Designing a minibinder against a bacterial SnoaL-like protein

This site on a bacterial SnoaL-like domain-containing protein poses a mixed chemical problem. Aromatic and aliphatic side chains lie among acidic, basic and polar ones, so a binder must cover nonpolar surface while accommodating the charges around it.

Target sequence: MTIEELAKRVQALEDIEAIKQLKATYSEVCDDNYNPKRMLEIFTEDAVWDGGERFGKHTGHKELKEFFTNVGKGLVFGAHFFLQPRVTLTGPTTAKANWYLWQTSTMANGKGVWICGLEDDEYRKGKDGKWRISHMKLTLFYASSYEDGWHKSKWSGLE

Starting binder, 65 residues: SEMVRGEEARRRLAALKSALERKEAEGLPANAVAYELYMAQVRVKSHGSVPLKSLEKIARMIEEL

Structure prediction before any mutation:
């Protein structure tokens, strides 16, 4: 194995670790009241946040700023856990990943909620060497009230 | 359940937004209803419609501020 081959393998491992750390930062920013300024630092300028039917699709920094500002009004406490990472480098500056989301939150109306889903992510490495989220697709399995839980009502937390 | 669609949904949401802004100008704590109104706007953008019950809920929340 040449030094050049070894350097490429090390870079790939460092890129995978950087993406995992980025997703952990995204979790922290979610729990920082979805701080829009910090969110825009970790999303590409053309990024898509796709929350499907329930949270809608938001494209670019202007729409993302509006979305996270308003989500922060509605979800006043959050603990976001992104679990079981699967990260694939798809090129020198591109990657895909998925994660399970498990989340507990308090809504502004005082309702406790449990949210579970899958996030399918795309990432891009900028010219500054930093990885950013370029596409995020949340597929919800449930968003239940604490009182009912997913076994009684999968969607009572969003009602 | 009854749905409100298209321009009528947008018109009603705009009226609710104006009503909410007047309450916010009074300094009233409006984050819960601001969130609900925003998500209704997202629903109309994504699906072209919103349940009538959702509009009625938002209106009551604004009145109760």

All structures here are predictions, and every effect on binding is inferred from their computed scores rather than measured. The binder initially meets the target mainly through its second helix. Each variant is built on, and compared with, the incumbent, the best design so far.

1. The binder changes A to T at position 32 and K to L at position 57. A32 rests against target A108, while binder K57 grazes target E159. The variant underperforms in silico. T32 only brushes target A108 and N109, and L57 finds no steady partner. A branched side chain may fit poorly at 32, but the two effects cannot be separated.

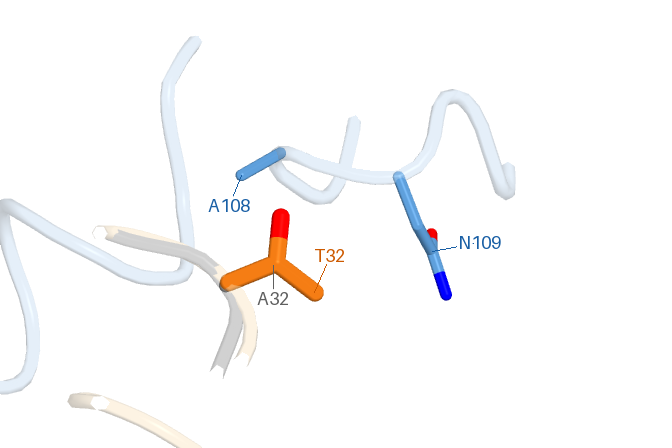
A to T at position 32 beside target A108 and N109, with the old side chain gray, the new one orange and target residues blue. In every panel, a dashed line is a polar contact in that particular model; the text follows the consensus of the predictions, so the two can differ.

2. Next come E to L at position 36, which has no steady target contact, and S to Q at position 46, which skims target G56 and K57. Predicted affinity rises, and this becomes the incumbent. The pose shifts: L36 lies against target M107 and L158, while Q46 packs against target K57 and hydrogen-bonds to its backbone. Binder A32, M39 and R43 gain contact with target N109, F67 and E53, respectively, although binder Y35 leaves target K73 and binder K45 loses its salt bridge to target E63. Added nonpolar burial and longer polar reach could both contribute.

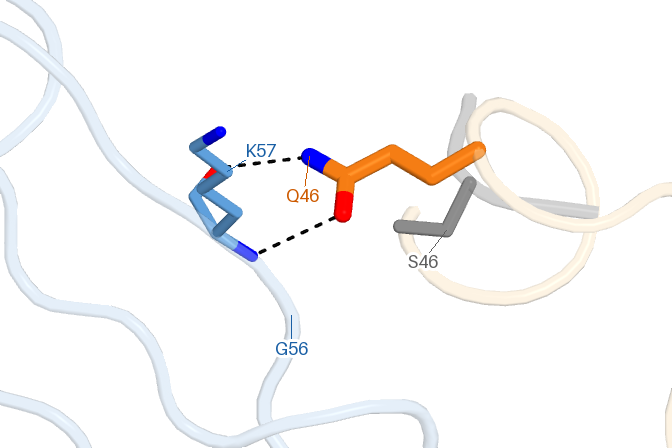
S to Q at position 46, with target G56 and K57.

3. This variant has A to W at position 32 and Y to R at position 38. A32 touches target A108 and N109, and Y38 lies across target E66, F67 and N70. It ranks far worse, with no reliable placement on the target. Crowding by tryptophan and loss of the tyrosine ring are both plausible causes.

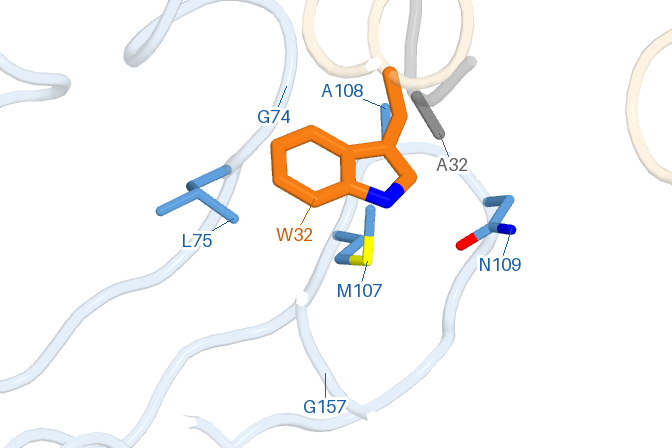
A to W at position 32, laid onto the incumbent's pose near target M107, A108 and N109.

4. The changes are N to D at position 31 and K to L at position 57. N31 touches target K73, while binder K57 contacts target E159 and hydrogen-bonds to the backbone of target S156. The ranking is essentially unchanged, so the incumbent stays. D31 still meets target K73, L57 lies against target L158 and E159, and binder S54 gains a hydrogen bond to the target L158 backbone. Gains and losses may cancel.

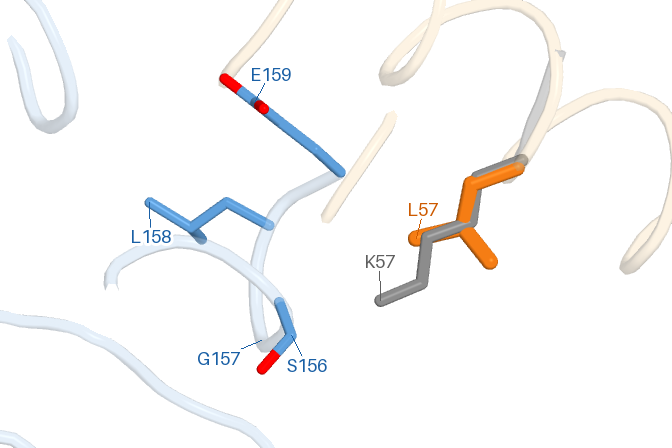
K to L at position 57, with target S156, G157, L158 and E159.

5. Here Y to L at position 38 accompanies R to A at position 43. Y38 covers target E66, F67 and N70, while R43 forms salt bridges with target E53 and E159, despite lying near the positive target R54. Predicted affinity falls sharply, and the complex cannot be modelled with confidence. Losing the ring, the charge pairing or both could be responsible.

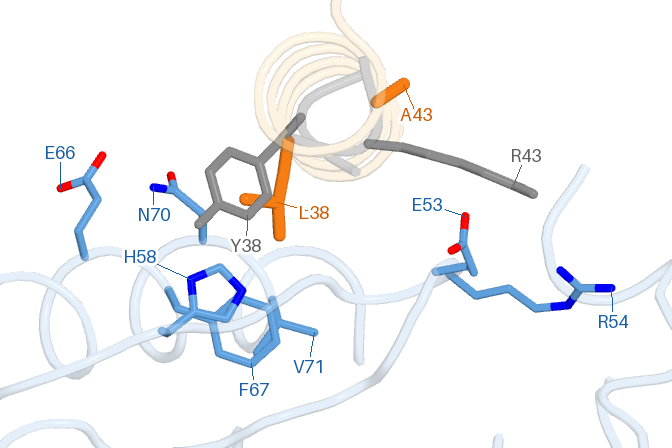
Y to L at position 38 and R to A at position 43, with target E53, R54, E66, F67 and N70.

6. Two tyrosines change: Y to N at position 35 and Y to E at position 38. The first contacts target V71, G74, L75 and M107, and the second target E66, F67 and N70. The result is a much poorer predicted binder with no dependable pose. Smaller polar side chains probably cover this patch badly, and E38 might also repel target E66.

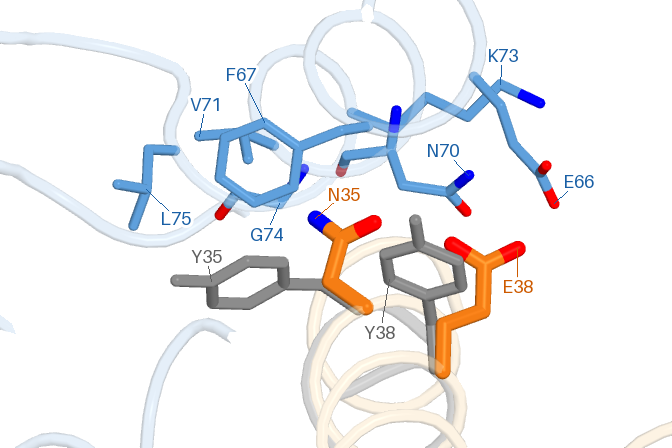
Y to N at position 35 and Y to E at position 38, overlaid on the incumbent's pose near target F67, V71 and L75.

7. This variant combines N to E at position 31, beside target K73, with A to M at position 32, beside target A108 and N109. It is inferior by the score. E31 keeps its neighbour and M32 additionally reaches target M107, while binder P29 and M61 pick up target N109 and E159. However, binder L36 loses target M107, and binder R43 loses its packing and salt bridge with target E53. The longer side chains may displace the helix from more useful contacts.

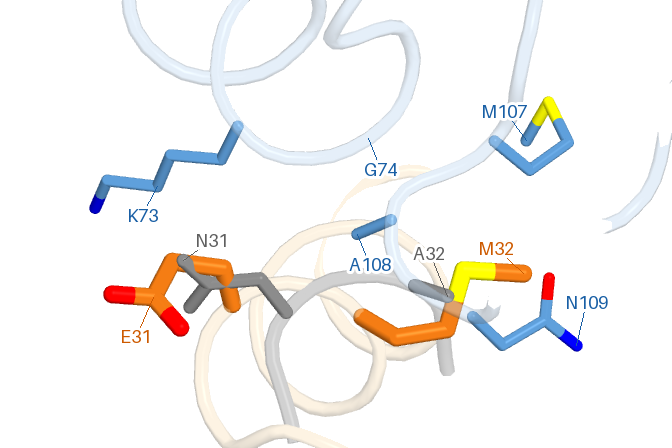
N to E at position 31 and A to M at position 32, with target K73, M107, A108 and N109.

8. The binder takes Y to S at position 38 and M to E at position 39. Y38 rests on target E66, F67 and N70, and M39 on target F55 and F67. The variant underperforms severely in silico, and its placement is uncertain. Serine covers little surface, and a carboxylate is probably costly to bury against phenylalanines, though neither change is tested alone.

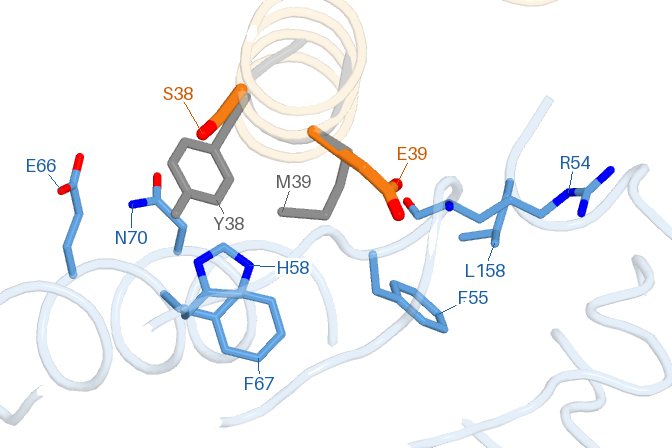
Y to S at position 38 and M to E at position 39, laid onto the incumbent's pose near target F55 and F67.

9. The sole change is Q to D at position 46, where glutamine packs against target K57 and hydrogen-bonds to its backbone. Predicted affinity drops steeply. D46 keeps the hydrogen bond but loses the packing, and binder K57 switches its backbone partner from target S156 to E159. Aspartate may be too short, or too costly to desolvate, even beside a lysine.

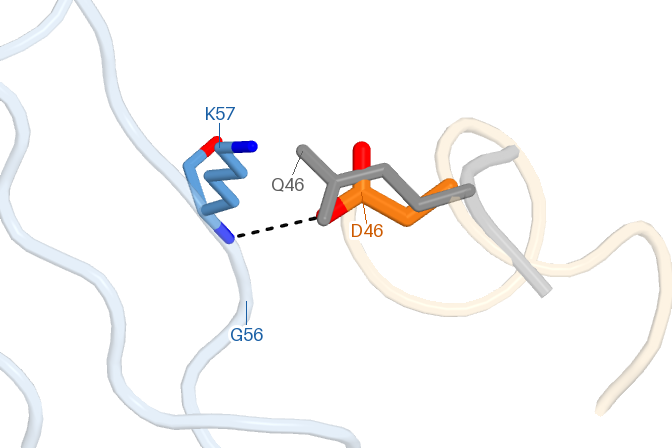
Q to D at position 46, with target G56 and K57.

10. This variant makes Y to L at position 35, where the ring contacts target V71, G74, L75 and M107. It outperforms the incumbent in silico and replaces it. L35 keeps the first three partners and trades target M107 for N70, while binder M39 loses target F67. A compact aliphatic side chain probably fits this largely nonpolar stretch of target more comfortably.

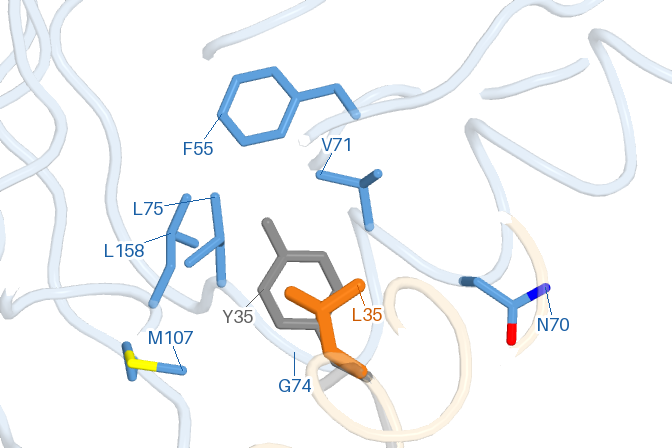
Y to L at position 35, with target N70, V71, G74, L75 and M107.

11. The pair here is L to V at position 35 and Y to W at position 38. L35 sits against target N70, V71, G74 and L75, and Y38 against target E66, F67 and N70. The variant ranks much worse and yields no trustworthy pose. Valine is shorter and less suited to a helix, while tryptophan may be too bulky. Either could explain the loss.

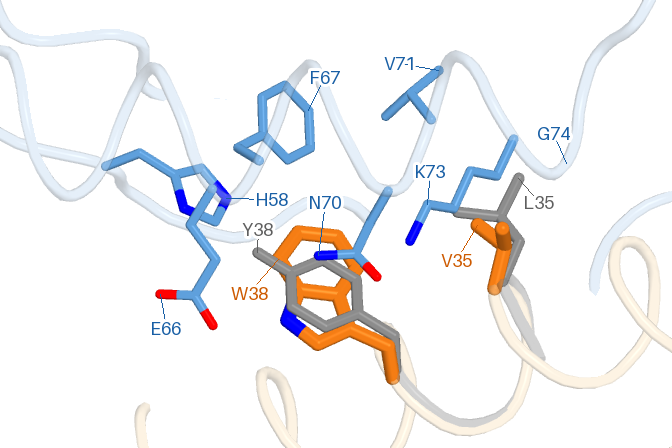
L to V at position 35 and Y to W at position 38, overlaid on the incumbent's pose near target F67, N70 and V71.

12. R to G at position 43 is paired with Q to I at position 46. R43 forms a salt bridge with target E53, and Q46 hydrogen-bonds to the target K57 backbone. This is a far poorer predicted binder, with no well-defined placement. Neither new side chain can make those polar interactions, and glycine may also loosen the helix.

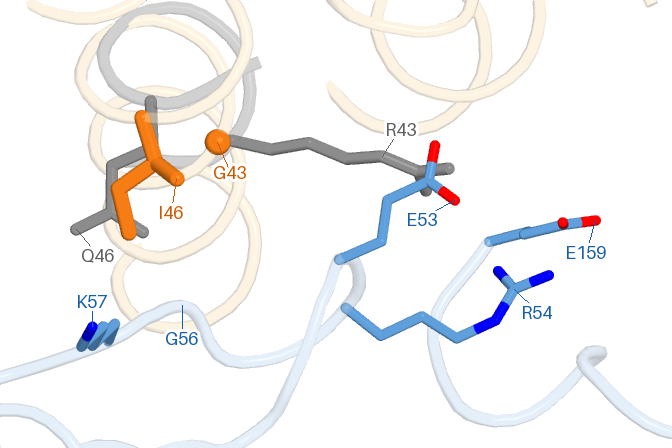
R to G at position 43 and Q to I at position 46, with target E53, R54 and K57.

13. The changes are A to S at position 30, a loop residue without steady target contact, and S to T at position 54, which grazes target L158 and E159 from the third helix. The variant ranks worse. S30 still has no steady partner and T54 makes the same faint contacts, so the interface offers no explanation.

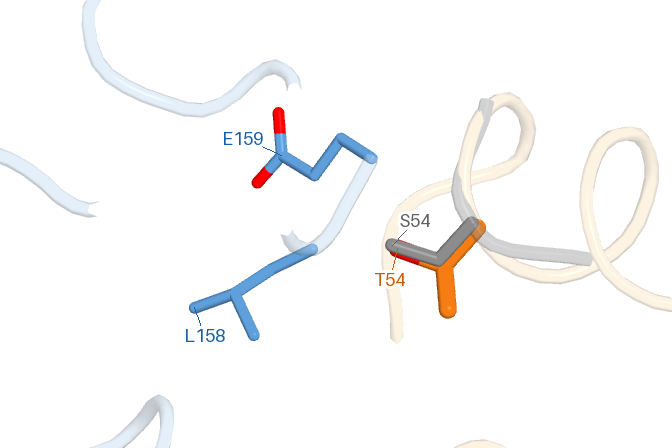
S to T at position 54, with target L158 and E159.

14. This variant carries V to A at position 33, which has no steady target contact, and M to F at position 39, which touches target F55. It is superior by the score and becomes the incumbent. F39 meets both target F55 and V71, binder K57 gains target G157, and A33 still lacks a steady partner. The ring may fill the nonpolar patch better, but alanine's preference for helices could also contribute.

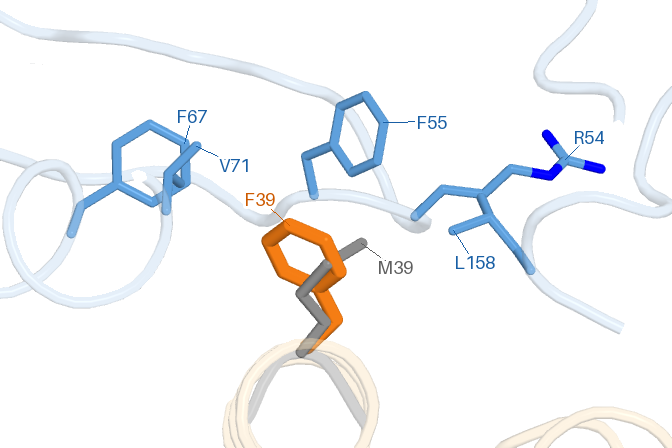
M to F at position 39, with target F55, F67 and V71.

15. Next are F to A at position 39, which contacts target F55 and V71, and K to E at position 53, which contacts target E159. Predicted affinity falls a long way, and no convincing pose emerges. Alanine probably leaves a gap, while the new glutamate may repel target E159. Their shares are unknown.

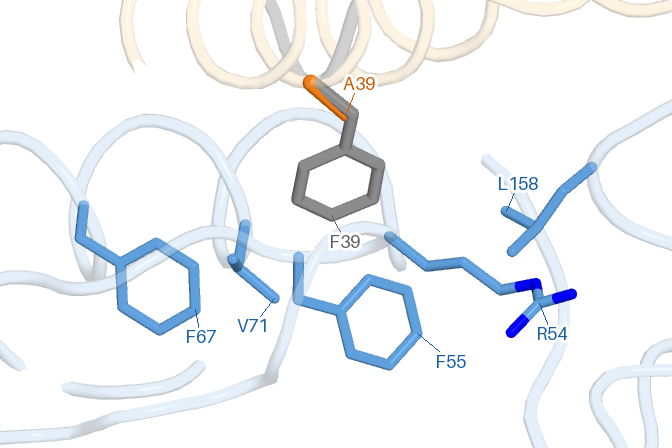
F to A at position 39, laid onto the incumbent's pose near target F55, F67 and V71.

16. The single change is N to L at position 31, next to target K73. The variant is a poorer predicted binder. L31 still touches that lysine, and binder L28 and P29 gain target A108 and N109, but binder L35 loses target N70. Leucine may suit this charged edge less well, or nudge the helix out of position.

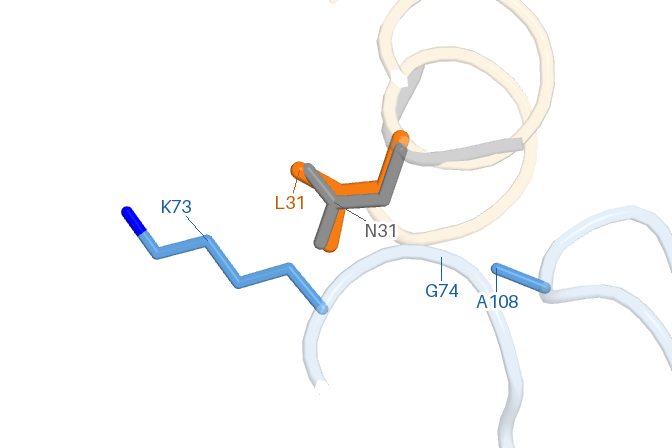
N to L at position 31, with target K73, G74 and A108.

17. This variant has only Y to Q at position 38, where tyrosine lies against target F67 and N70. It is greatly inferior by the score and cannot be placed reliably. The isolated change suggests that the tyrosine's broad ring anchors the helix, consistent with the large losses in all other variants replacing it.

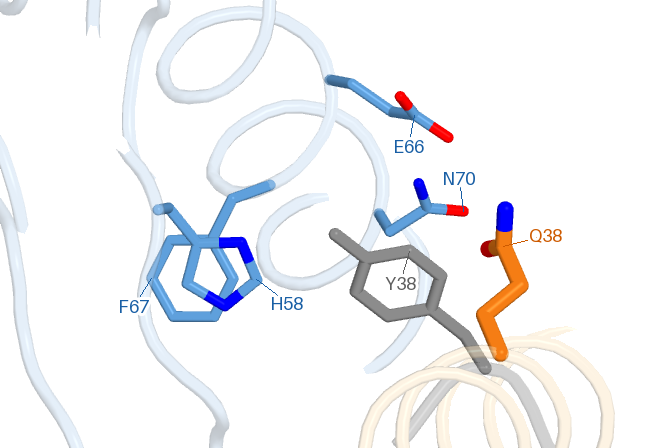
Y to Q at position 38, overlaid on the incumbent's pose near target H58, E66, F67 and N70.

The best design is variant 14, which ranks far better than the start and has a confidently predicted interface. It carries A33, L35, L36, F39 and Q46 as its changes.

Final binder: SEMVRGEEARRRLAALKSALERKEAEGLPANAAALLLYFAQVRVKQHGSVPLKSLEKIARMIEEL

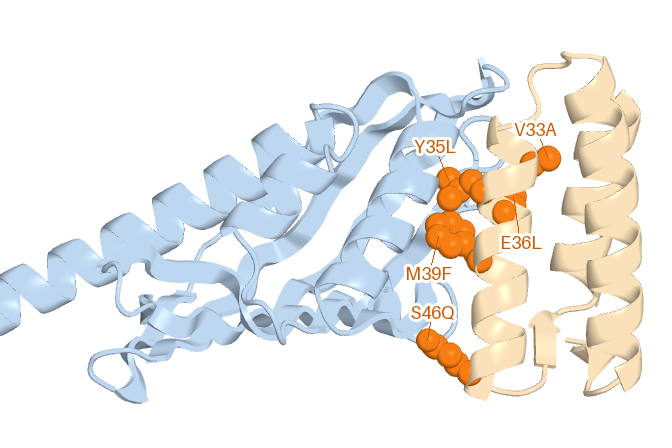
The final complex, with the target pale blue, the binder pale orange and side chains that differ from the start as orange spheres.

The predictions favor a nonpolar and aromatic core on the binder's second helix: tyrosine at 38 against target F67 and N70, leucine at 35 against target V71, G74 and L75, leucine at 36 against target M107, and phenylalanine at 39 against target F55 and V71. Beyond that core, they favor glutamine at 46 reaching the target K57 backbone and arginine at 43 pairing with target E53. Binder K53, S54 and K57 add contacts along target S156 to E159. At the helix's other end, small residues appear preferable: a polar one at 31 and alanine at 32.

The evidence is most direct at 31, 35, 38 and 46, where changes stand alone. The predictions argue against replacing Y38, putting aspartate at 46 or putting leucine at 31. Paired changes suggest, less firmly, avoiding a larger residue at 32, a tiny or charged one at 39, and loss of the positive charges at 43 and 53.